# Side-chain swaps in a minibinder against YjjV

The target was the putative deoxyribonuclease YjjV from Bacillota.

Target sequence: MHCHVDLMKSMEEFSKAALEKRINLLTMTTTPKAYEVEKKKLTGFTNVQVALGLHPQLVFDRIHELALVEKYIHSTRFVGEIGLDFNKQFYHSKERQIDVFSQIIGWCQRSPMKIISIHSVRSDKSVLDILEKYDCTKHNNCILHWYSGTLKQLDRAIELGCFFSVNEYMLNSPNGRSIIQKVPVDRLLLESDAPFISDIKTVEKLKRSLTHCLNELNLIKGNEVSRLIFETSRRLLEIYL

Starting binder: MPRRLTILERAKAFGRLSPEEQERFLNSVLEAFASDHGDGAFIVLRLEPDPDSDDDDDIAFISVEIFPNS

This is the structural model for those sequences.
């Protein structure tokens, strides 16, 4: 029994519960159609923002929705998830991904002061080439989600002023730890990848993962890093309540 | 290191949950953050159309990313 209409009702109930608890929500969409639906449903919730996205893994099937991005891009402060995924599974759409990402970044140039969450897999150079071509990081706050590129391109991204959201998987690899060591503390954000949950123990795992990440970051970056990450997150995710 | 799941794989995993299980998951996330992080916490939800539905307007819940308040 699948309950797609019930999910939409659950999002409204979730938003109400979050408001009562004074929790801010950013709903990161992966398709422009999802943005259109969620924006209509959630407009009345002062604690909720909806990000306009077209995920690179969906570009091949959803490129016809690019017109919706153009329609809404100038009326939203939050853009994401967008970017490039050149992994083998998605490489067949590489040229379409580049075209879509370039157009979206170009539109952000005309409507600045956006928060942009960017997916990049095996595409670090290409993402940065496009961001630089449009001077995107000069007028917007660009977050490289789960950066997995080279240290050379990392230095470039840092010079451009990118932010980096890091997770537990990065802490568990030598390359990921090298990336974290190089990222300036004032460009560092924390994320947790909470896949589907079927029981209460998964919430406990989420808490442990976040606590573990913060403890490891304190060891790498210094004992005040969690406060600085929070301050950066608040500054970027400023929501008009 | 575990393979990084695609967004469609994550959406399918969530879609296998019953409506009751999905509601329990969402409420558990709120409860965890209400007790531990207090005022001003941020929760990020990733959403896409349901890959198992013929209706393009159906939305699936993909994942939760959390920016703790403290």
């Amino acid at each position: 029994m699948h309950c797609h209409v019930d999910l939409m009702k659950s999002m409204e109930e979730f938003s109400k519960a979050a408001l009562e608890k004074r929790i801010n929500l950013l709903t990161m969409t992966t398709t422009p159609k999802a943005y259109e639906v969620e924006k209509k449903k959630l407009t009345g919730f002062t604690n909720v923002q909806v990000a306009l996205g077209l995920h690179p893994q969906l570009v091949f099937d959803r490129i016809h929705e690019l017109a919706l991005v153009e329609k809404y891009i100038h009326s939203t402060r939050f853009v994401g998830e967008i970017g490039l995924d050149f992994n083998k599974q998605f490489y067949h759409s590489k040229e379409r991904q580049i075209d879509v990402f370039s157009q979206i970044i170009g539109w952000c140039q005309r409507s600045p002061m956006k928060i942009i969450s960017i997916h990049s897999v095996r595409s670090d150079k290409s993402v940065l080439d496009i961001l630089e071509k449009y001077d995107c990081t000069k007028h917007n706050n660009c977050i490289l989600h789960w950066y997995s590129g080279t240290l050379k391109q990392l230095d470039r991204a840092i010079e451009l002023g990118c932010f980096f959201s890091v997770n537990e998987y990065m802490l568990n690899s030598p390359n990921g730890r090298s990336i974290i060591q190089k990222v300036p503390v004032d460009r560092l954000l924390l994320e947790s990848d909470a896949p589907f949950i079927s029981d209460i123990k998964t919430v406990e795992k989420l808490k442990r993962s976040l606590t573990h990440c913060l403890n490891e970051l304190n060891l790498i970056k210094g004992n005040e890093v969690s406060r600085l990450i929070f301050e950066t997150s608040r500054r970027l995710l400023e929501i008009y309540l | 290191m575990p393979r990084r799941l695609t967004i469609l794989e994550r959406a399918k995993a969530f879609g296998r949950l019953s409506p009751e299980e999905q509601e329990r998951f969402l409420n558990s996330v709120l409860e965890a953050f209400a007790s531990d992080h207090g005022d001003g916490a941020f929760i990020v939800l990733r959403l896409e159309p349901d890959p198992d539905s013929d209706d393009d307007d159906d939305i699936a819940f993909i994942s939760v990313e959390i920016f703790p308040n403290s």

All structures and binding effects described here were computed predictions, with nothing measured.

## The first strand and the surrounding contacts

The first design made the swap F42->W in the binder's first strand, where phenylalanine rested against target N24 and L237. Predicted binding improved. Tryptophan kept those neighbors and also reached target L25, L26 and Q49, so its larger ring probably covered surface that phenylalanine had left open. This became the best design so far.

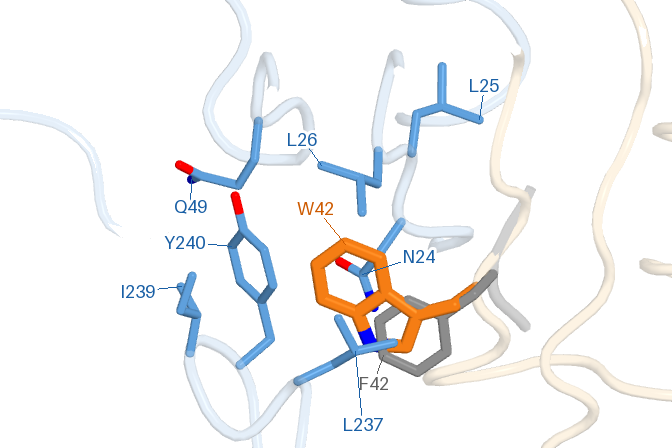
F42->W near target N24, L25, L26, Q49 and L237, with the old side chain gray, the new one orange and target residues blue. The close-ups each come from a single predicted structure, whose polar contacts are dashed; a bond that most other predictions lack is treated as absent in the text.

At the binder's C-terminus, S70->N replaced a serine that only grazed target F230. The swap was predicted to be neutral and was not kept. Asparagine found no lasting partner, suggesting that the tip of the chain contributed little.

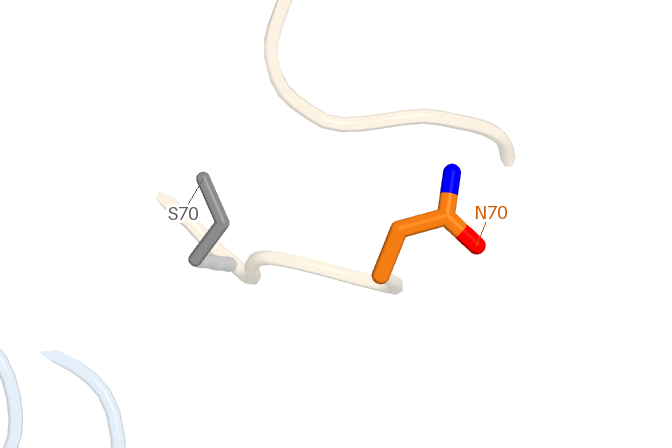
S70->N, with the old binder laid onto the new pose and no target residue close enough to draw.

The next design combined A32->G, R46->K, D57->L and F61->M. Binder A32 had touched target L206 and K207, while R46 lay against target M28 and H145 and formed a salt bridge with E81. Binder D57 paired with target K33 and touched V37, and F61 met target F196. Predicted binding was unchanged, and the set was dropped. On the target side, lysine retained M28 and E81, leucine still touched K33 and V37, and glycine's backbone hydrogen-bonded to K207. Methionine had no stable contact. Keeping a positive charge at position 46 may have helped, although opposing effects could also have cancelled.

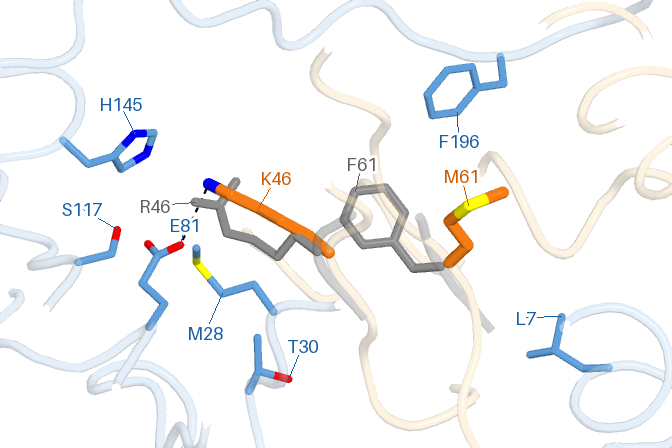
R46->K and F61->M, with target L7, M28, E81, H145 and F196.

In the binder's second strand, V64->A shortened a residue in marginal contact with target S192, D193 and A194. It scored level with the best design so far, so valine stayed. Alanine still brushed S192 and A194, and the missing methyl groups apparently mattered little.

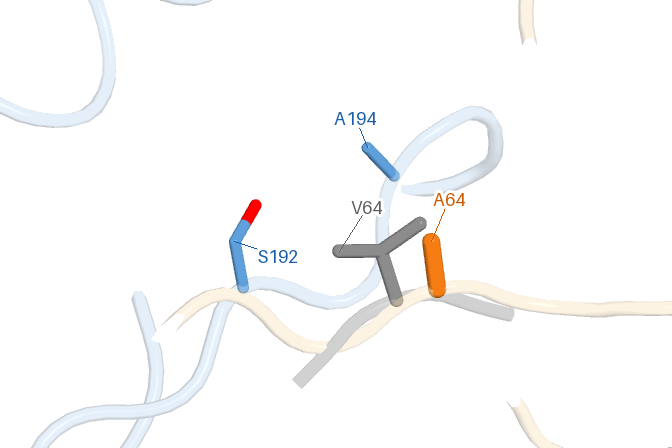
V64->A beside target S192 and A194.

R4->M, I43->V, L45->F and F67->Y came as a group. Binder R4 had hydrogen-bonded to target H119 and the W146 backbone. Binder I43 and L45 paired through their backbones with target N24, L26 and M28, with the isoleucine side chain on target I23 and L25 and the leucine on M11 and F14. Binder F67 touched target L189, S233 and L237. The calculation disfavored the group, which was discarded. The binder could no longer be placed reliably, so there were no new contacts to interpret and no single swap could be blamed.

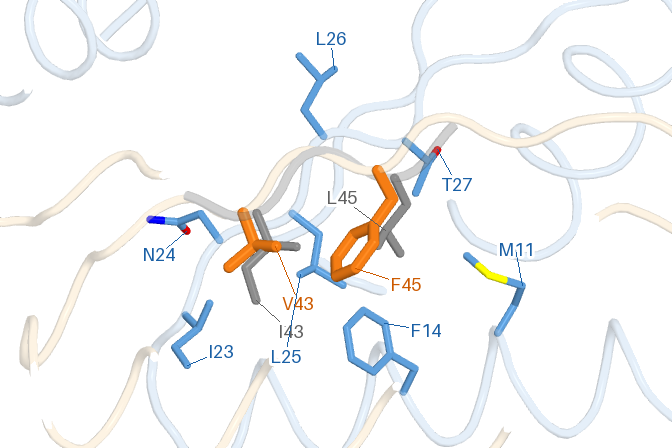
L45->F and I43->V among target M11, F14, I23 and L25.

S35->T added a methyl group in the binder's second helix, where serine hydrogen-bonded to target K207. By the model, this design was about as likely to bind, and it was not adopted. Threonine made no consistent contact, suggesting that the hydrogen bond was dispensable or that gains elsewhere, such as a salt bridge from binder E31 to target K21, offset it.

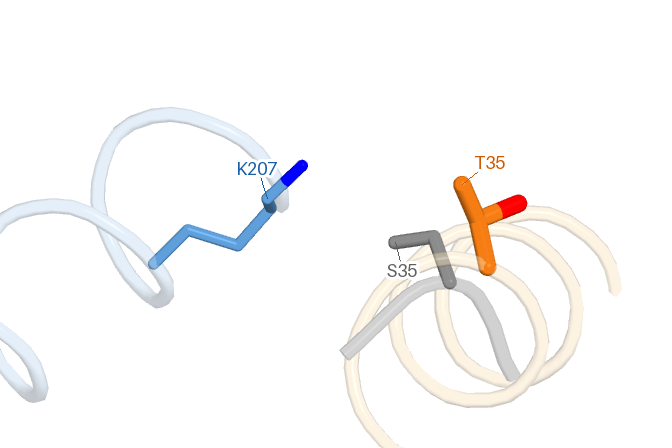
S35->T next to target K207.

Back in the first strand, I43->Q changed the residue that sat against target I23 and L25 and made backbone hydrogen bonds with N24 and L26. The swap was predicted to be deleterious, and isoleucine stayed. No trustworthy pose emerged, so any explanation is tentative. A polar amide would probably be costly to bury on that hydrophobic patch, and glutamine also favors strands less than isoleucine does.

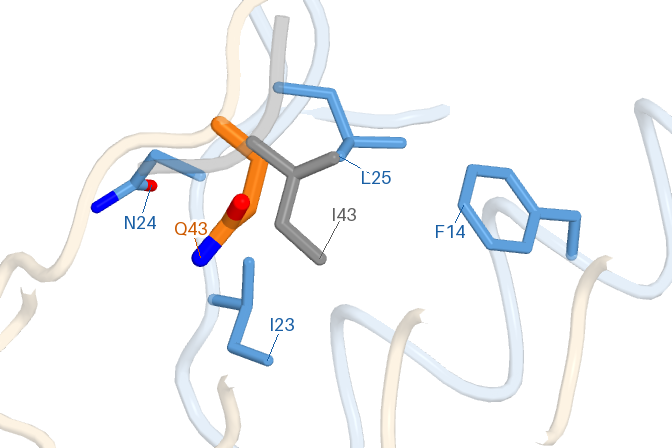
I43->Q with target F14, I23, N24 and L25.

## The loops at either end of the first strand

D39->P replaced a binder loop aspartate that formed a salt bridge with target R22. Predicted binding stayed about the same, and the design was set aside. Proline still leaned on R22 without the charge pair. Salt bridges open to water often contribute little, which may have been the case here.

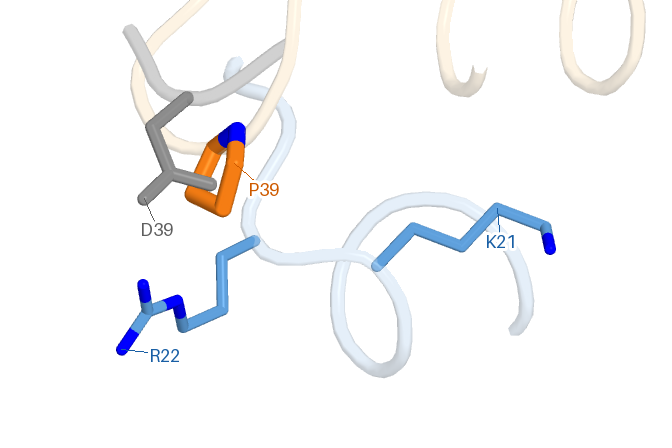
D39->P beside target K21 and R22.

D57->Q removed another loop charge, from the binder aspartate that paired with target K33 and touched V37. The calculation had no preference, so aspartate remained. Glutamine only skimmed target H4, K33 and R62. Together with the earlier group containing D57->L, this suggested that the salt bridge was not essential.

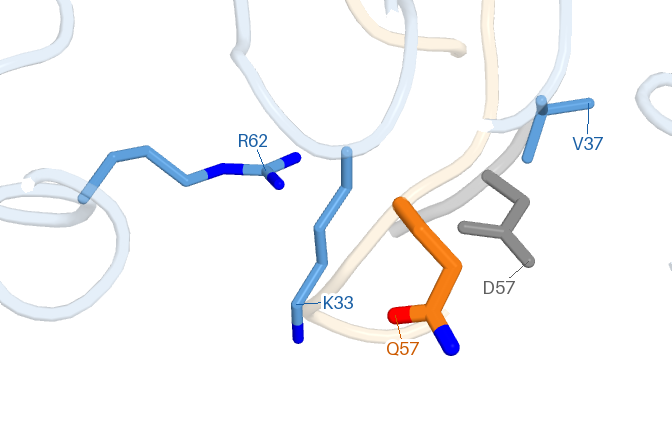
D57->Q near target K33, V37 and R62.

## The target surfaces around P195 and T30

In the binder's second helix, F25->K replaced a ring lying on target A194 and P195. This design scored above the best design so far and took its place, with W42 retained. Lysine hydrogen-bonded to the backbone of target P195, S198 and I200 and ran alongside F196. It plausibly suited this loop because its amino group could reach backbone carbonyls while its carbon chain preserved nonpolar contact. A salt bridge also appeared between binder R46 and target E191.

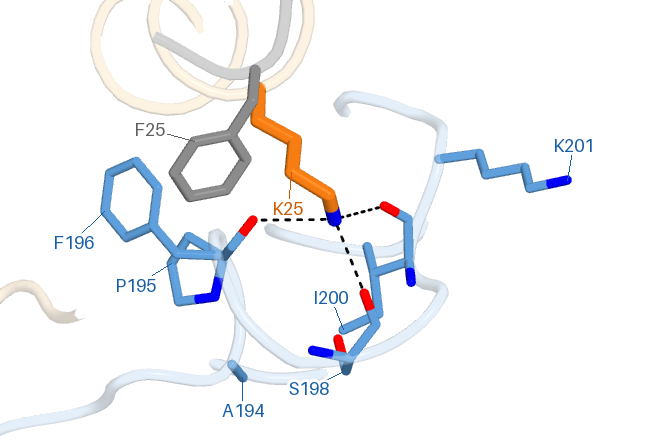
F25->K with target A194, P195, F196, S198 and I200.

E48->A trimmed a first-strand glutamate that had rested on target T30. The calculation favored it, and it was carried forward. Alanine hardly reached T30, and although binder D57 gained contact with target K33, binder K25 lost its hydrogen bonds to target P195 and S198. These contacts did not explain the gain. One possibility is that alanine avoided the cost of partly burying an unpaired charge.

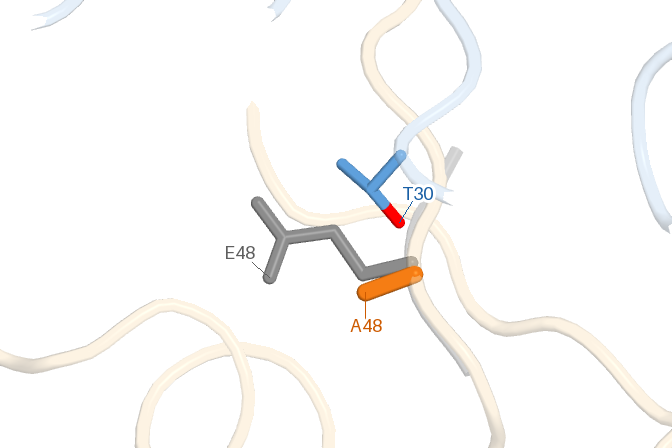
E48->A beside target T30.

In the binder's first helix, R10->A removed an arginine that formed a salt bridge with target D193. The predicted effect was neutral, and arginine stayed. Alanine had no persistent partner, while binder I66 gained a backbone hydrogen bond with target S192. Either the charge pair added little or such small rearrangements made up for it.

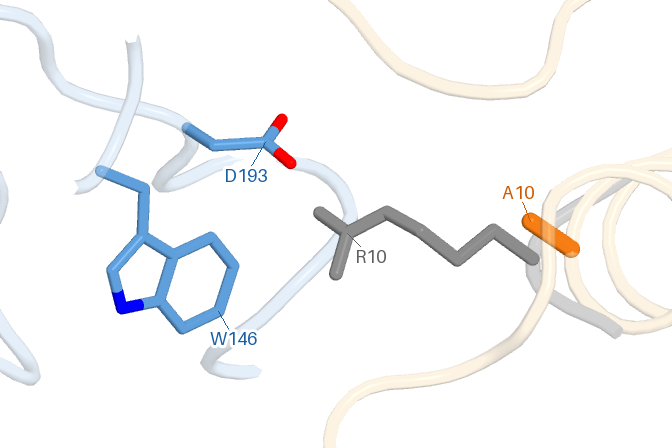
R10->A with target W146 and D193.

Another design brought together A13->E, F33->A, D39->P and A41->S. Binder A13 had lacked a regular contact, F33 touched target I23, D39 paired with target R22, and A41 shared a backbone hydrogen bond with target N24. The combination was predicted to be beneficial, and all four swaps were kept. On the target, glutamate reached I197, alanine still touched I23, proline lay against R22, and serine preserved the bond to N24. Binder L45 also gained contact with target T27. D39->P alone had been neutral in an earlier background, and the others were never isolated, so the credit belonged to the set.

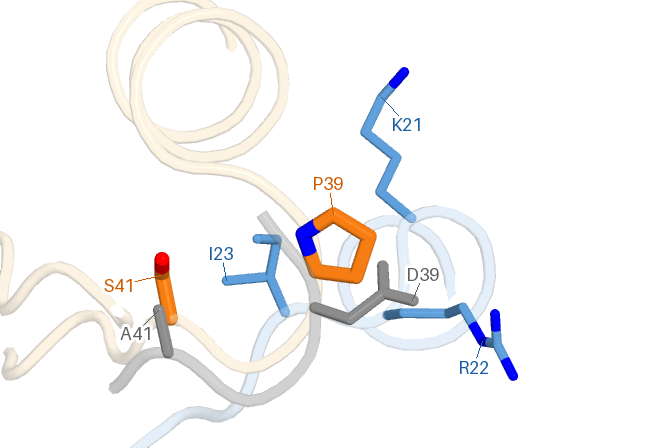
A41->S and D39->P near target K21, R22 and I23.

## The patch around target L58 and the flanking helices

I7->H changed a first-helix isoleucine nestled among target T30, H55, Q57 and L58, with its backbone hydrogen-bonded to Q57. Predicted binding was sharply reduced, and the swap was rejected. Histidine kept the backbone bond and added hydrogen bonds to H55 and Q57, but lost the packing against Q57 and L58. The site seemed to need a snug aliphatic group, with the new hydrogen bonds unable to repay the cost of burying a polar ring.

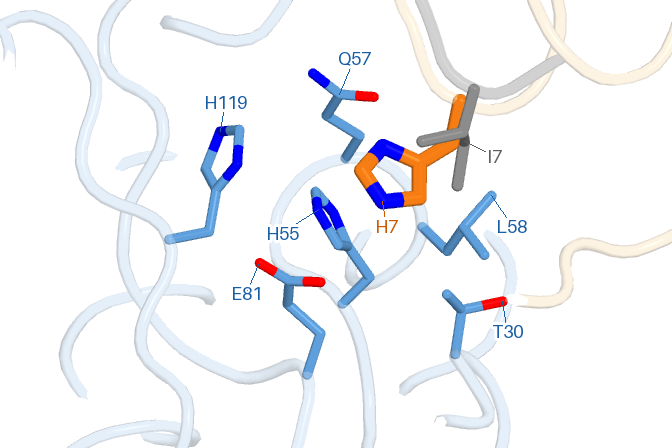
I7->H among target T30, H55, Q57 and L58.

I59->L moved the branch point of a second-strand side chain that touched target L7. By the model, the resulting design was more likely to bind, and it became the best design so far. Leucine held on to L7 and also reached target A34, with no contact changes elsewhere. Since the two side chains are isomers, the gain probably came from shape.

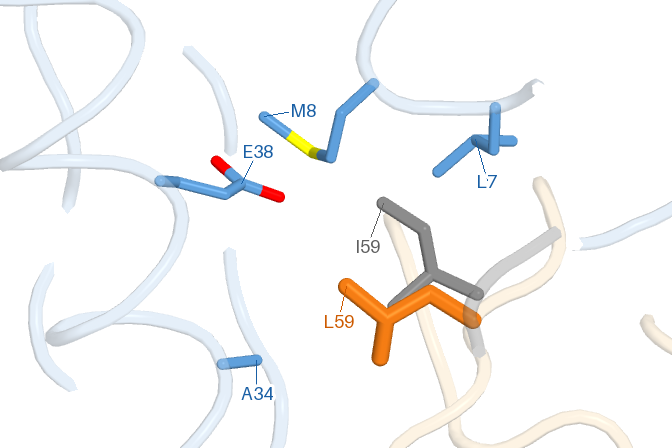
I59->L with target L7, M8, A34 and E38.

D50->L, D56->Y, I66->V and P68->W were tried together. Binder D50 had no settled contact, the D56 backbone hydrogen-bonded to target R62, I66 paired with the backbone of target S192, and P68 touched target F230. This design scored below the best design so far and was dropped. Tryptophan reached target L210 as well as F230, but leucine and tyrosine found no stable partners, and valine only grazed target L190. The lost backbone bonds may have outweighed the added bulk, though the individual effects could not be separated.

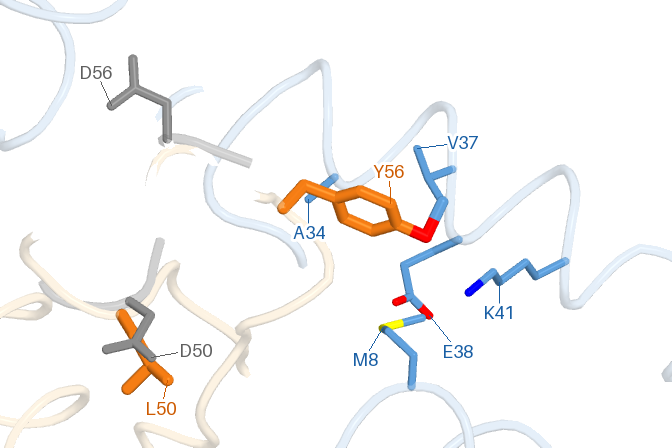
D56->Y and D50->L near target M8, A34, V37, E38 and K41, with the old binder laid onto the new pose.

Toward the end of the first strand, P49->Q replaced a proline seated against target T31 and L58. The calculation strongly disfavored it, so proline stayed. Glutamine hydrogen-bonded to T31 and touched target R62 but left L58, and backbone hydrogen bonds from binder G40, D56 and V64 disappeared. Proline's rigid ring probably both filled this spot and helped position the surrounding chain.

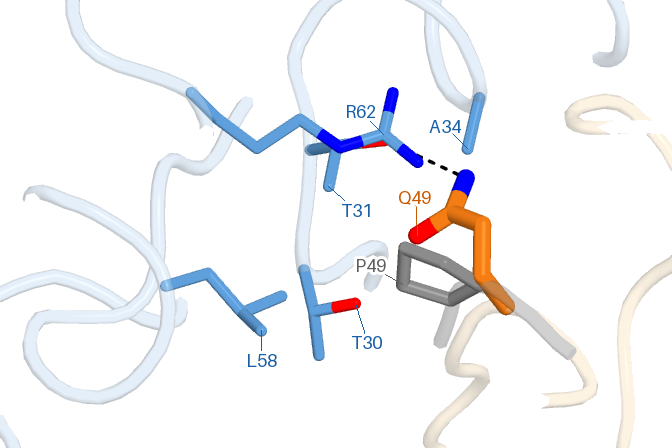
P49->Q among target T30, T31, L58 and R62.

S28->Y enlarged a second-helix serine that had only slight contact with target V203. Predicted binding was essentially unchanged, and the swap was not retained. Tyrosine settled against V203, but that extra contact apparently offered little net benefit.

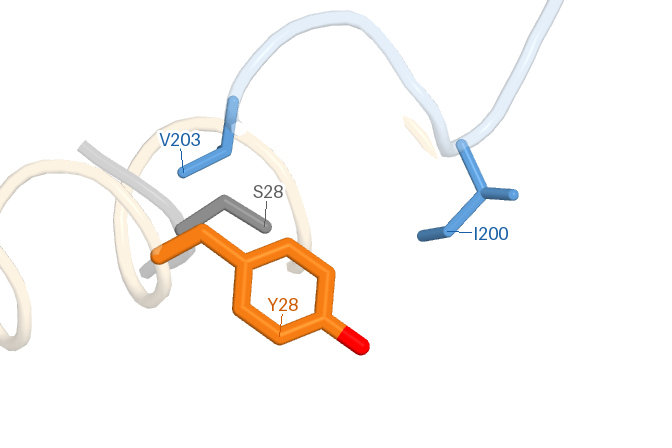
S28->Y beside target I200 and V203.

## The interface as a whole

The best design overall carried A13->E, F25->K, F33->A, D39->P, A41->S, F42->W, E48->A and I59->L. It scored far above the starting binder, and its interface was predicted with confidence.

Final binder: MPRRLTILERAKEFGRLSPEEQERKLNSVLEAAASDHGPGSWIVLRLAPDPDSDDDDDLAFISVEIFPNS

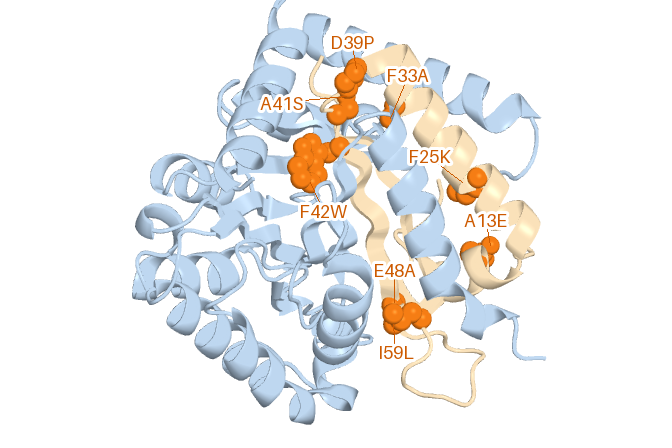
The final complex, with the target pale blue, the binder pale orange and side chains that differ from the start as orange spheres.

The predictions favored a binder strand paired with the target backbone from N24 to M28 and backed by hydrophobic side chains. That meant a large aromatic at binder position 42 and isoleucine at 43, with L45 lying against target M11 and F14. Around target L58, they favored compact nonpolar residues, namely binder I7 and P49. They also preferred alanine to glutamate at binder position 48, leucine to isoleucine at 59, and a lysine at 25 that could reach the backbone around target P195.

The salt bridges from binder R10, D39 and D57 could each be removed with little predicted effect, and the single swaps at binder positions 28, 35, 64 and 70 were neutral. By these predictions, the main thing to avoid was a polar replacement at binder position 7, 43 or 49. At 7 and 49, even side chains that made new hydrogen bonds scored far below the nonpolar ones they replaced.